Scientist: A methionine sits on a helix of our target, close to a pair of glutamates and an arginine. The protein is a dynein light chain from Echinococcus, and the binder is a nanobody.

Target: MRRNKSTKSEESPSSKSMLPITASPERDVRVTIKCFCMPEEMLNYAAMTAEEALRQFSTRKDVAAYVKKQFDEKYGPLWHCVVGRDFGSYVTHQELGFIVFRIDQWAFLLFSTRH

Starting nanobody: QVQLQESGGGLVQPGGSLRLSCAASGSKYGLYRMGWYRQVPGKERELVATIGYFGSADFADSARGRFTISRGNAKNTVYLQMNNLKPEDTAVYYCWSRSYFSRDEQTWGQGTQVTVSS

Modelled complex:
Amino acid sequence: MRRNKSTKSEESPSSKSMLPITASPERDVRVTIKCFCMPEEMLNYAAMTAEEALRQFSTRKDVAAYVKKQFDEKYGPLWHCVVGRDFGSYVTHQELGFIVFRIDQWAFLLFSTRH
Amino acid sequence: QVQLQESGGGLVQPGGSLRLSCAASGSKYGLYRMGWYRQVPGKERELVATIGYFGSADFADSARGRFTISRGNAKNTVYLQMNNLKPEDTAVYYCWSRSYFSRDEQTWGQGTQVTVSS
């Protein structure tokens, strides 16, 4: 019998999450990409790291730090991340290093600059 | 296109255990949130547990402490270990996945029956 190597789960303390646990799939997390300049794999990774951060941390600062650090680790420095509810932004960024998106009520700006 | 195939359902006595498995195929990158919902006839599907790529899990209150969820990222497989099963756990269990983008990209398996009865 083959046993798969797997990521063991840790029960999430729902009171710390910035995302609700919803009983219905119709009310699951909504991701909306507003604008971007990056490859498809990076888009998916941005949304993935942001959702994981929102489930693990309770402050916007810690969420932004996690996302920035994951991107620095995977794609190299220098990445920057801003998290809020509603904001305008305009930044200079590297080619193929920019996204603005939302996860439910949370807006994200993630972009790279020369290091 | 993502396709999900469940296995592991069946008939079990109260207090028993079952392990559900689900394999995802048709994805180039394998980056999904995966999990399980269940449905009793006449009711809507309800959360059981979901798990992210890095292992962050959410559980319904009814499952917390009795069920565990895990995934094998290399094979895009998710597992639900159900312990101390009760008659109220009787339902069709659906494997579920979502890309980390919008909820409109949800994918469902065909469902597997779990029946808890003496």

Colleague: Every structure and binding verdict here is computed, not measured. Numbering runs sequentially along each chain, with no antibody scheme. Mutations are always in the binder, and the starting nanobody is our first lead.

Scientist: Take Ala57→Gly + Phe101→Tyr. Ala57 in CDR2 grazes target Ser9, Glu10 and Ser12, while Phe101 in CDR3 rests against target Ile33, Leu43 and Asn44. Does the pair reduce binding?

Colleague: Yes, predicted binding falls sharply, and no reliable pose emerges. Glycine may loosen CDR2, or the added hydroxyl may suit a largely greasy patch poorly. We can't separate the two.

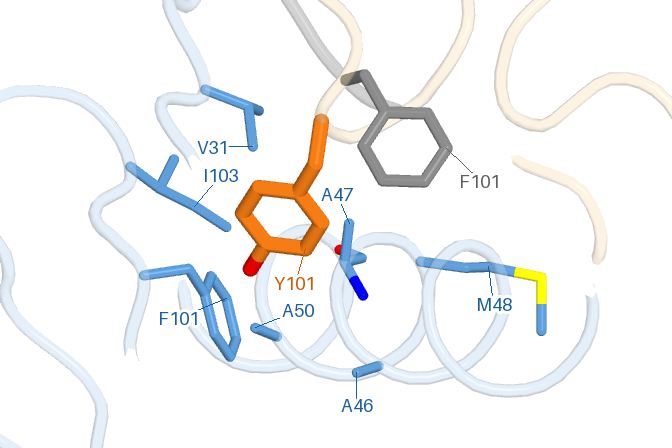
Phe101→Tyr laid onto the earlier pose near target Val31, Ala47 and Met48, with the old side chain gray, the new one orange and target residues blue. In every panel, a dashed line is a polar contact in that particular model; the text counts only contacts that most of the models share.

Scientist: Tyr100 in CDR3 lies against target Ala47, Met48 and Glu51. Tell me whether Tyr100→Trp binds better or worse than the current lead.

Colleague: Far worse, by prediction, with no trustworthy placement. The larger double ring may not fit where tyrosine lies along the helix.

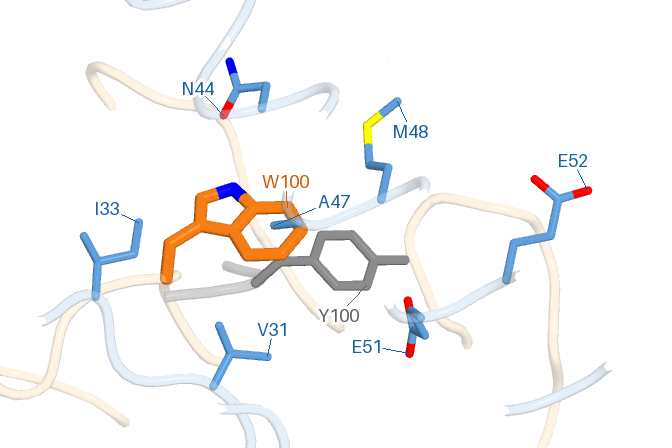
Tyr100→Trp with target Ala47, Met48, Glu51 and Glu52.

Scientist: Back to Ala57 and its faint contact around target Ser9. Is binding impaired by Ala57→Tyr?

Colleague: Yes, severely in the model, which cannot settle on a complex. The ring may crowd its surroundings, though such light contacts explain little.

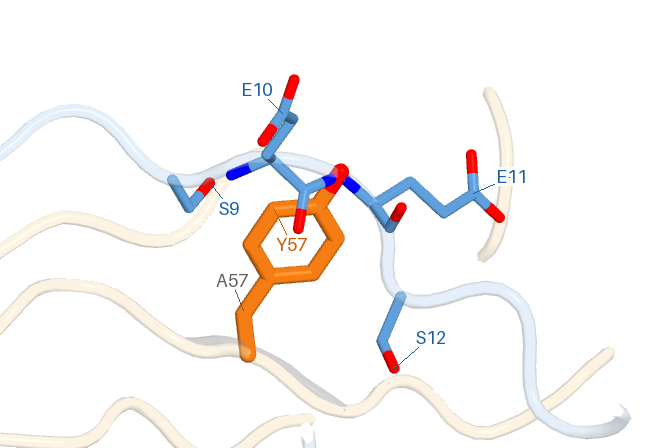
Ala57→Tyr laid onto the earlier pose beside target Ser9 through Ser12.

Scientist: Its neighbor Ser56 just brushes target Glu52 and Arg55. Is the Ser56→Gly design a stronger binder than the current lead?

Colleague: No, it is predicted to be much weaker, and its position is uncertain. Glycine removes a hydroxyl and frees the backbone, so CDR2 perhaps holds its shape less well.

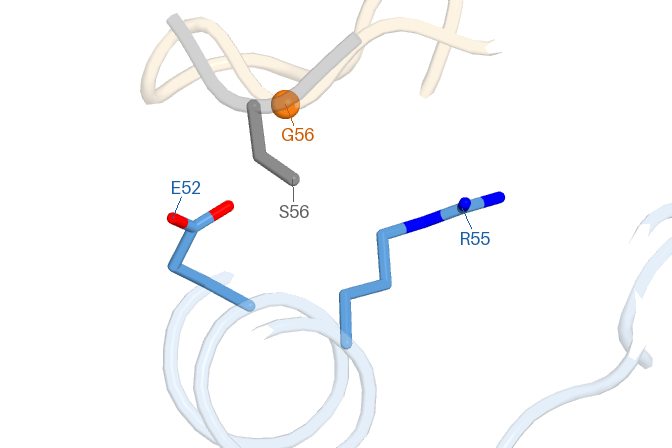
Ser56→Gly with target Glu52 and Arg55.

Scientist: Leu31 in CDR1 leans on target Asn44 and Met48. Which better describes Leu31→Ile, a stronger binder or a weaker one?

Colleague: A much weaker one, as modelled. Ile31 keeps no steady contact and the nanobody shifts, so that its Tyr32 hydrogen-bonds to target Glu51 while its Tyr100 leaves that residue. Isoleucine branches nearer the backbone and probably cannot reproduce leucine's reach.

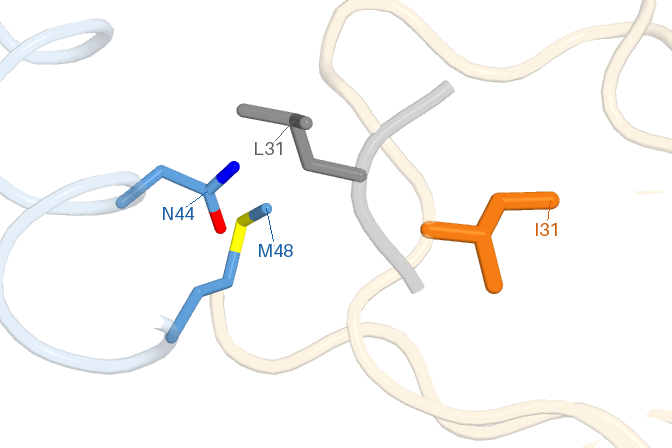
Leu31→Ile with target Asn44 and Met48.

Scientist: Ser102 in CDR3 has no lasting contact with the target. Does Ser102→Pro reduce binding?

Colleague: Yes, the prediction is plainly weaker. Pro102 only skims target Glu40. Binder Arg98 and Tyr100 find target Val29 and Val31, but Arg98 loses its salt bridge to Glu51 and Tyr100 comes off Met48. Proline's rigid backbone likely reshapes the loop.

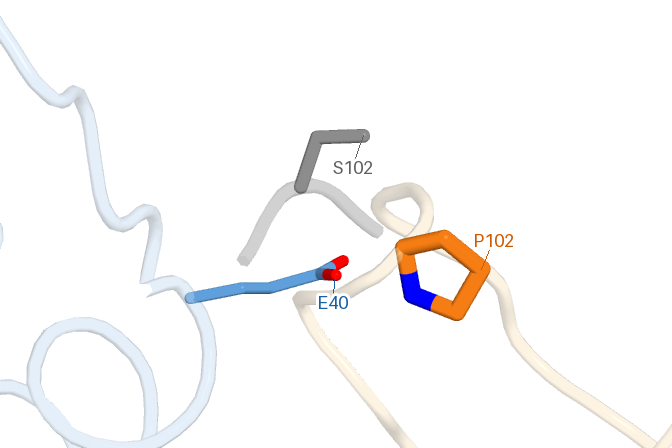
Ser102→Pro near target Glu40, with the old binder laid onto the new pose.

Scientist: Gln106 in CDR3 touches target Pro25 and hydrogen-bonds to its backbone. Tell me whether Gln106→Ala leaves binding better or worse.

Colleague: The computed result is far worse, without a dependable pose. Alanine is short and has no side-chain amide, which probably costs a hold on that target loop.

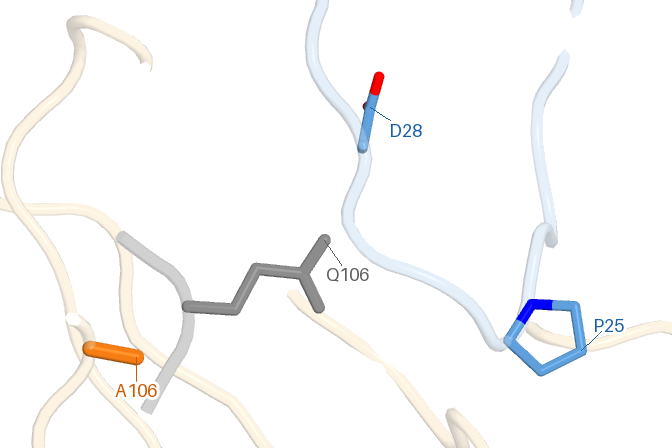
Gln106→Ala with target Pro25 and Asp28.

Scientist: Arg33 in CDR1 forms salt bridges with target Glu51 and Glu52 and lies against Arg55. Tyr100 still covers target Ala47, Met48 and Glu51. Is binding impaired by Arg33→Gln + Tyr100→Glu?

Colleague: Yes, heavily, and the prediction gives no credible complex. The pair removes a positive charge and adds a negative one near target glutamates, while also giving up a ring. Either mutation could be responsible.

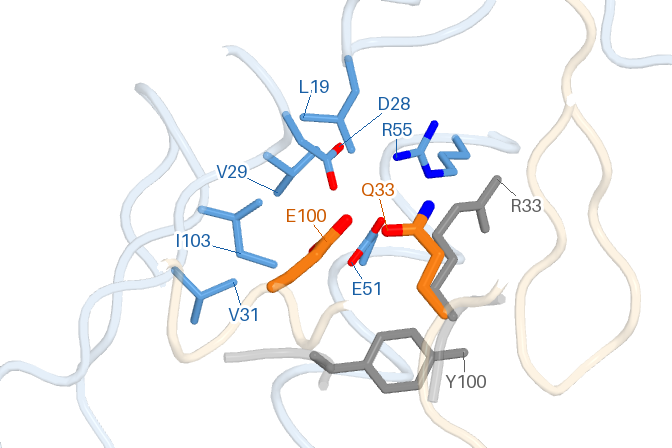
Arg33→Gln + Tyr100→Glu laid onto the earlier pose, with target Asp28, Val31, Glu51 and Arg55.

Scientist: Now Arg33→Ile alone, at the position that bridges those glutamates. Is that design stronger than the current lead?

Colleague: No, it is expected to be far weaker, with no convincing placement. Isoleucine avoids the like charge of target Arg55 but cannot make salt bridges, and those seem to matter more.

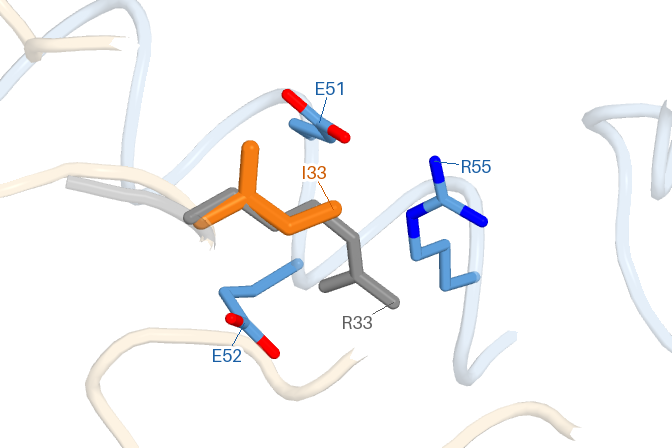
Arg33→Ile laid onto the earlier pose near target Glu51, Glu52 and Arg55.

Scientist: Tyr100→Phe keeps the ring that meets target Ala47, Met48 and Glu51. Stronger or weaker?

Colleague: Much weaker in the prediction, and the docking is unresolved. Only the hydroxyl is gone, which suggests it matters beside the glutamates, although the lead's contacts show no hydrogen bond from it.

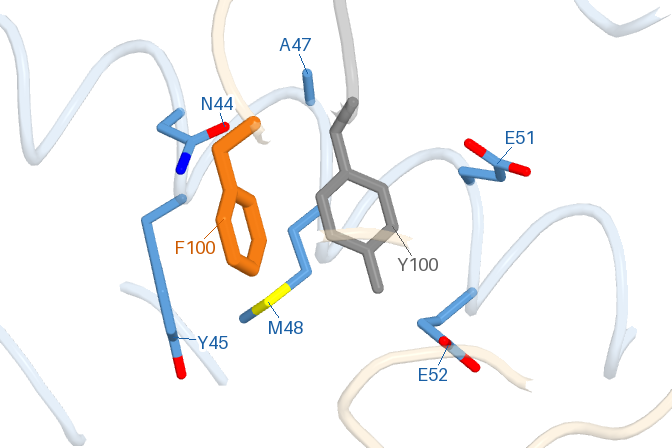
Tyr100→Phe laid onto the earlier pose with target Ala47, Met48, Glu51 and Glu52.

Scientist: Phe54 in CDR2 sits against target Tyr45, Met48 and Glu52. Does Phe54→Leu reduce binding?

Colleague: No, it increases predicted binding, and this becomes the current lead. Leu54 keeps Met48 and Glu52, trading Tyr45 for target Tyr66 and Gln70. Binder Ser56 now hydrogen-bonds to Glu52 and touches target Gln56, while binder Trp96 leaves target Asp28. The smaller hydrophobic side chain may let CDR2 settle more closely.

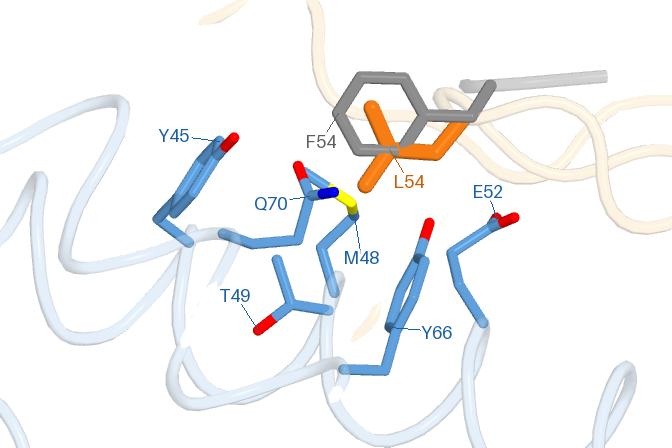
Phe54→Leu with target Tyr45, Met48, Glu52, Tyr66 and Gln70.

Scientist: In this lead, Arg33 pairs with target Glu52 beside Arg55, and Leu54 meets target Met48, Glu52, Tyr66 and Gln70. Tell me whether Arg33→Asp + Leu54→Ile binds better or worse.

Colleague: Far worse, as computed, with no pose to rely on. Aspartate could be repelled by Glu52, and isoleucine's branching could spoil the fit, but neither is isolated here.

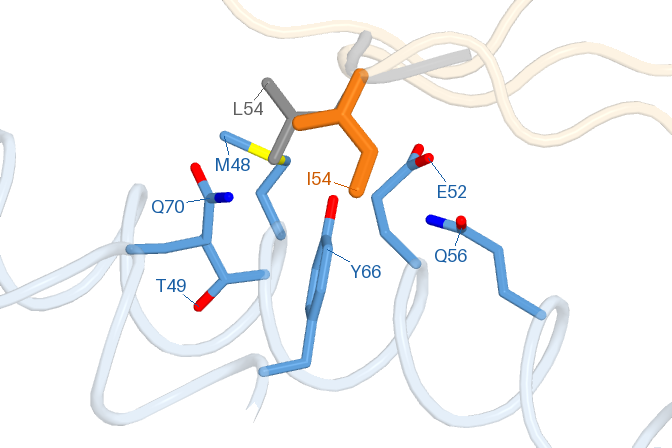
Leu54→Ile laid onto the earlier pose with target Met48, Glu52, Tyr66 and Gln70.

Scientist: Ser102 still makes no steady target contact. Is binding impaired by Ser102→Tyr?

Colleague: Not at all; the model has it enhanced, so we carry it forward. Tyr102 hydrogen-bonds to target Glu40, and binder Tyr100 gains contact with target Glu52. Binder Tyr53 loses its backbone bond to Glu52, and Leu54 slips off target Gln70. Tyrosine apparently spans a gap that serine cannot, without proline's backbone constraint.

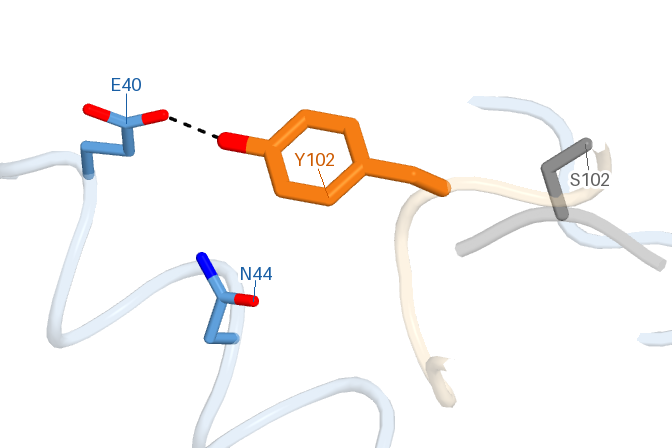
Ser102→Tyr with target Glu40 and Asn44.

Scientist: In CDR3, Trp96 now rests on target Pro25, and Arg103 lies against target Arg30. Is Trp96→Tyr + Arg103→Gln stronger than the current lead?

Colleague: Yes, it is predicted to be stronger and takes over as lead. Tyr96 keeps Pro25, Gln103 meets target Val31, and binder Leu54 regains target Gln70. Relieving repulsion between the arginines is a plausible reason, but the mutations come together, so neither can take the credit.

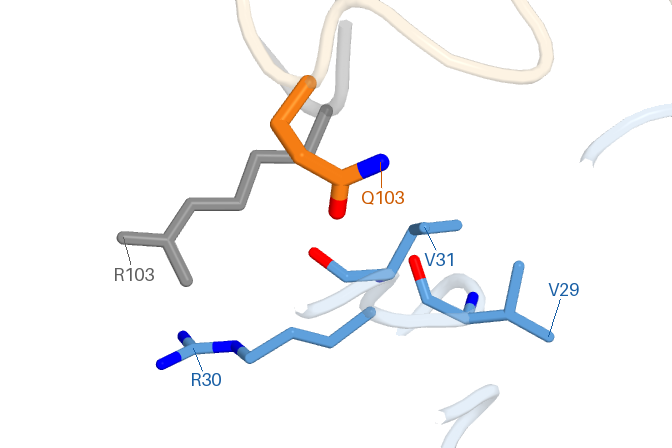
Arg103→Gln with target Val29, Arg30 and Val31.

Scientist: Tyr100 in this lead contacts target Ala47, Met48, Glu51 and Glu52, and hydrogen-bonds to Glu52. On this background, is Tyr100→Phe a stronger binder or a weaker one?

Colleague: A far weaker one, by prediction. Phe100 touches target Val31 and Met48, and the pose shifts. Binder Arg33, Tyr96 and Arg98 gain polar contacts, but in CDR1 Tyr29 loses target Asn44, and Leu31 loses target Tyr45 and Met48. The hydroxyl probably helps hold the ring, and the nanobody with it, in register on the helix.

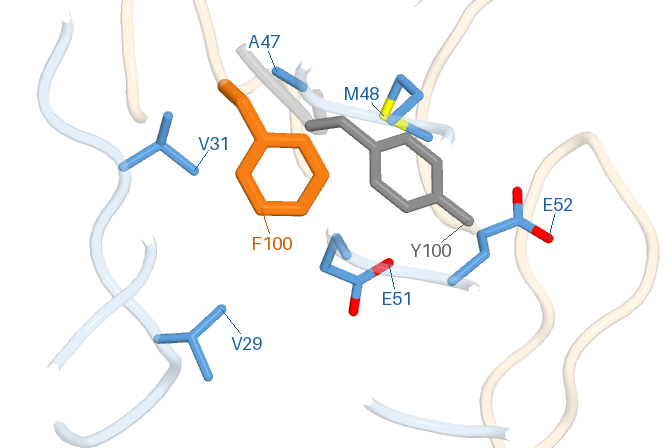
Tyr100→Phe with target Val31, Ala47, Met48, Glu51 and Glu52.

Scientist: Leu54 nestles among target Met48, Glu52, Tyr66 and Gln70, with a backbone bond to Glu52, and Gln103 touches target Val31. Does Leu54→Asn + Gln103→Phe reduce binding?

Colleague: Yes, greatly in the model, which finds no clear arrangement. Asparagine may be too polar beside Met48, or phenylalanine too bulky near Val31. The cause stays open.

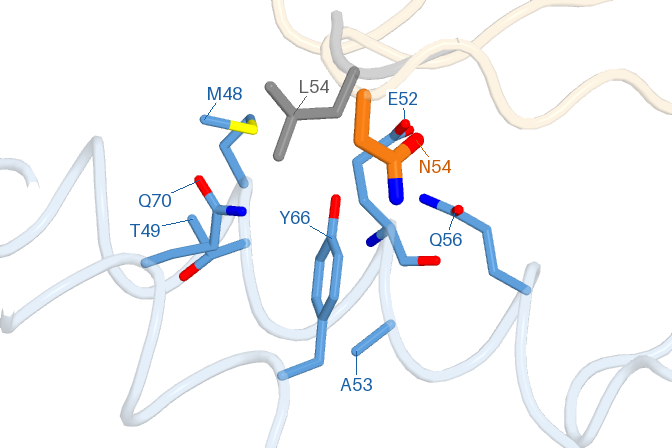
Leu54→Asn laid onto the earlier pose with target Met48, Glu52, Tyr66 and Gln70.

Scientist: Which design comes out best overall?

Colleague: The one carrying Phe54→Leu + Trp96→Tyr + Ser102→Tyr + Arg103→Gln. It is predicted to bind far better than the start, with a confidently modelled interface.

Final nanobody: QVQLQESGGGLVQPGGSLRLSCAASGSKYGLYRMGWYRQVPGKERELVATIGYLGSADFADSARGRFTISRGNAKNTVYLQMNNLKPEDTAVYYCYSRSYFYQDEQTWGQGTQVTVSS

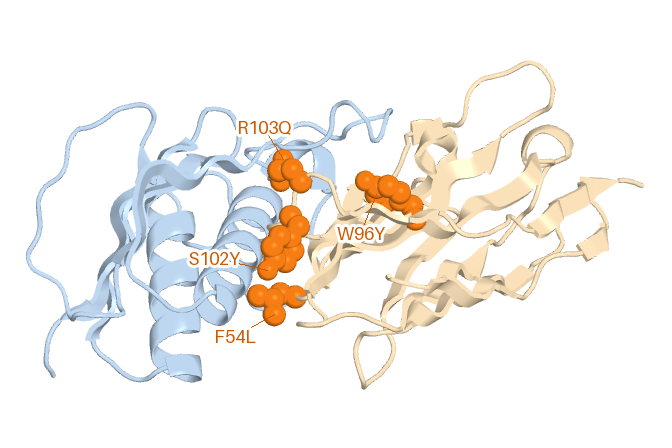
The whole final complex, with the target pale blue, the binder pale orange and side chains that differ from the start as orange spheres.

Scientist: So what does this target want from a binder?

Colleague: The predictions favor hydrophobic cover around target Met48, supplied by binder Leu31, Tyr53, Leu54 and Tyr100, with Phe101 against target Ile33 and Leu43. Shape counts: leucine beats isoleucine at 31 and phenylalanine at 54, and tyrosine beats both tryptophan and phenylalanine at 100.

They also favor partners for the target's acids. Binder Arg33, Ser56 and Tyr100 engage Glu52, Arg98 pairs with Asp28 and Glu51, and Lys28, Tyr29 and Tyr102 meet Glu40. Binder Asp58 answers target Arg55, while binder Tyr37, Tyr96 and Trp108 surround target Pro25. Neutral Gln103 near target Arg30 looks useful, though it is only seen to help alongside Tyr96.

The modelled results argue against removing the positive charge at binder position 33, shortening Gln106, or placing glycine at 56, tyrosine at 57 or proline at 102.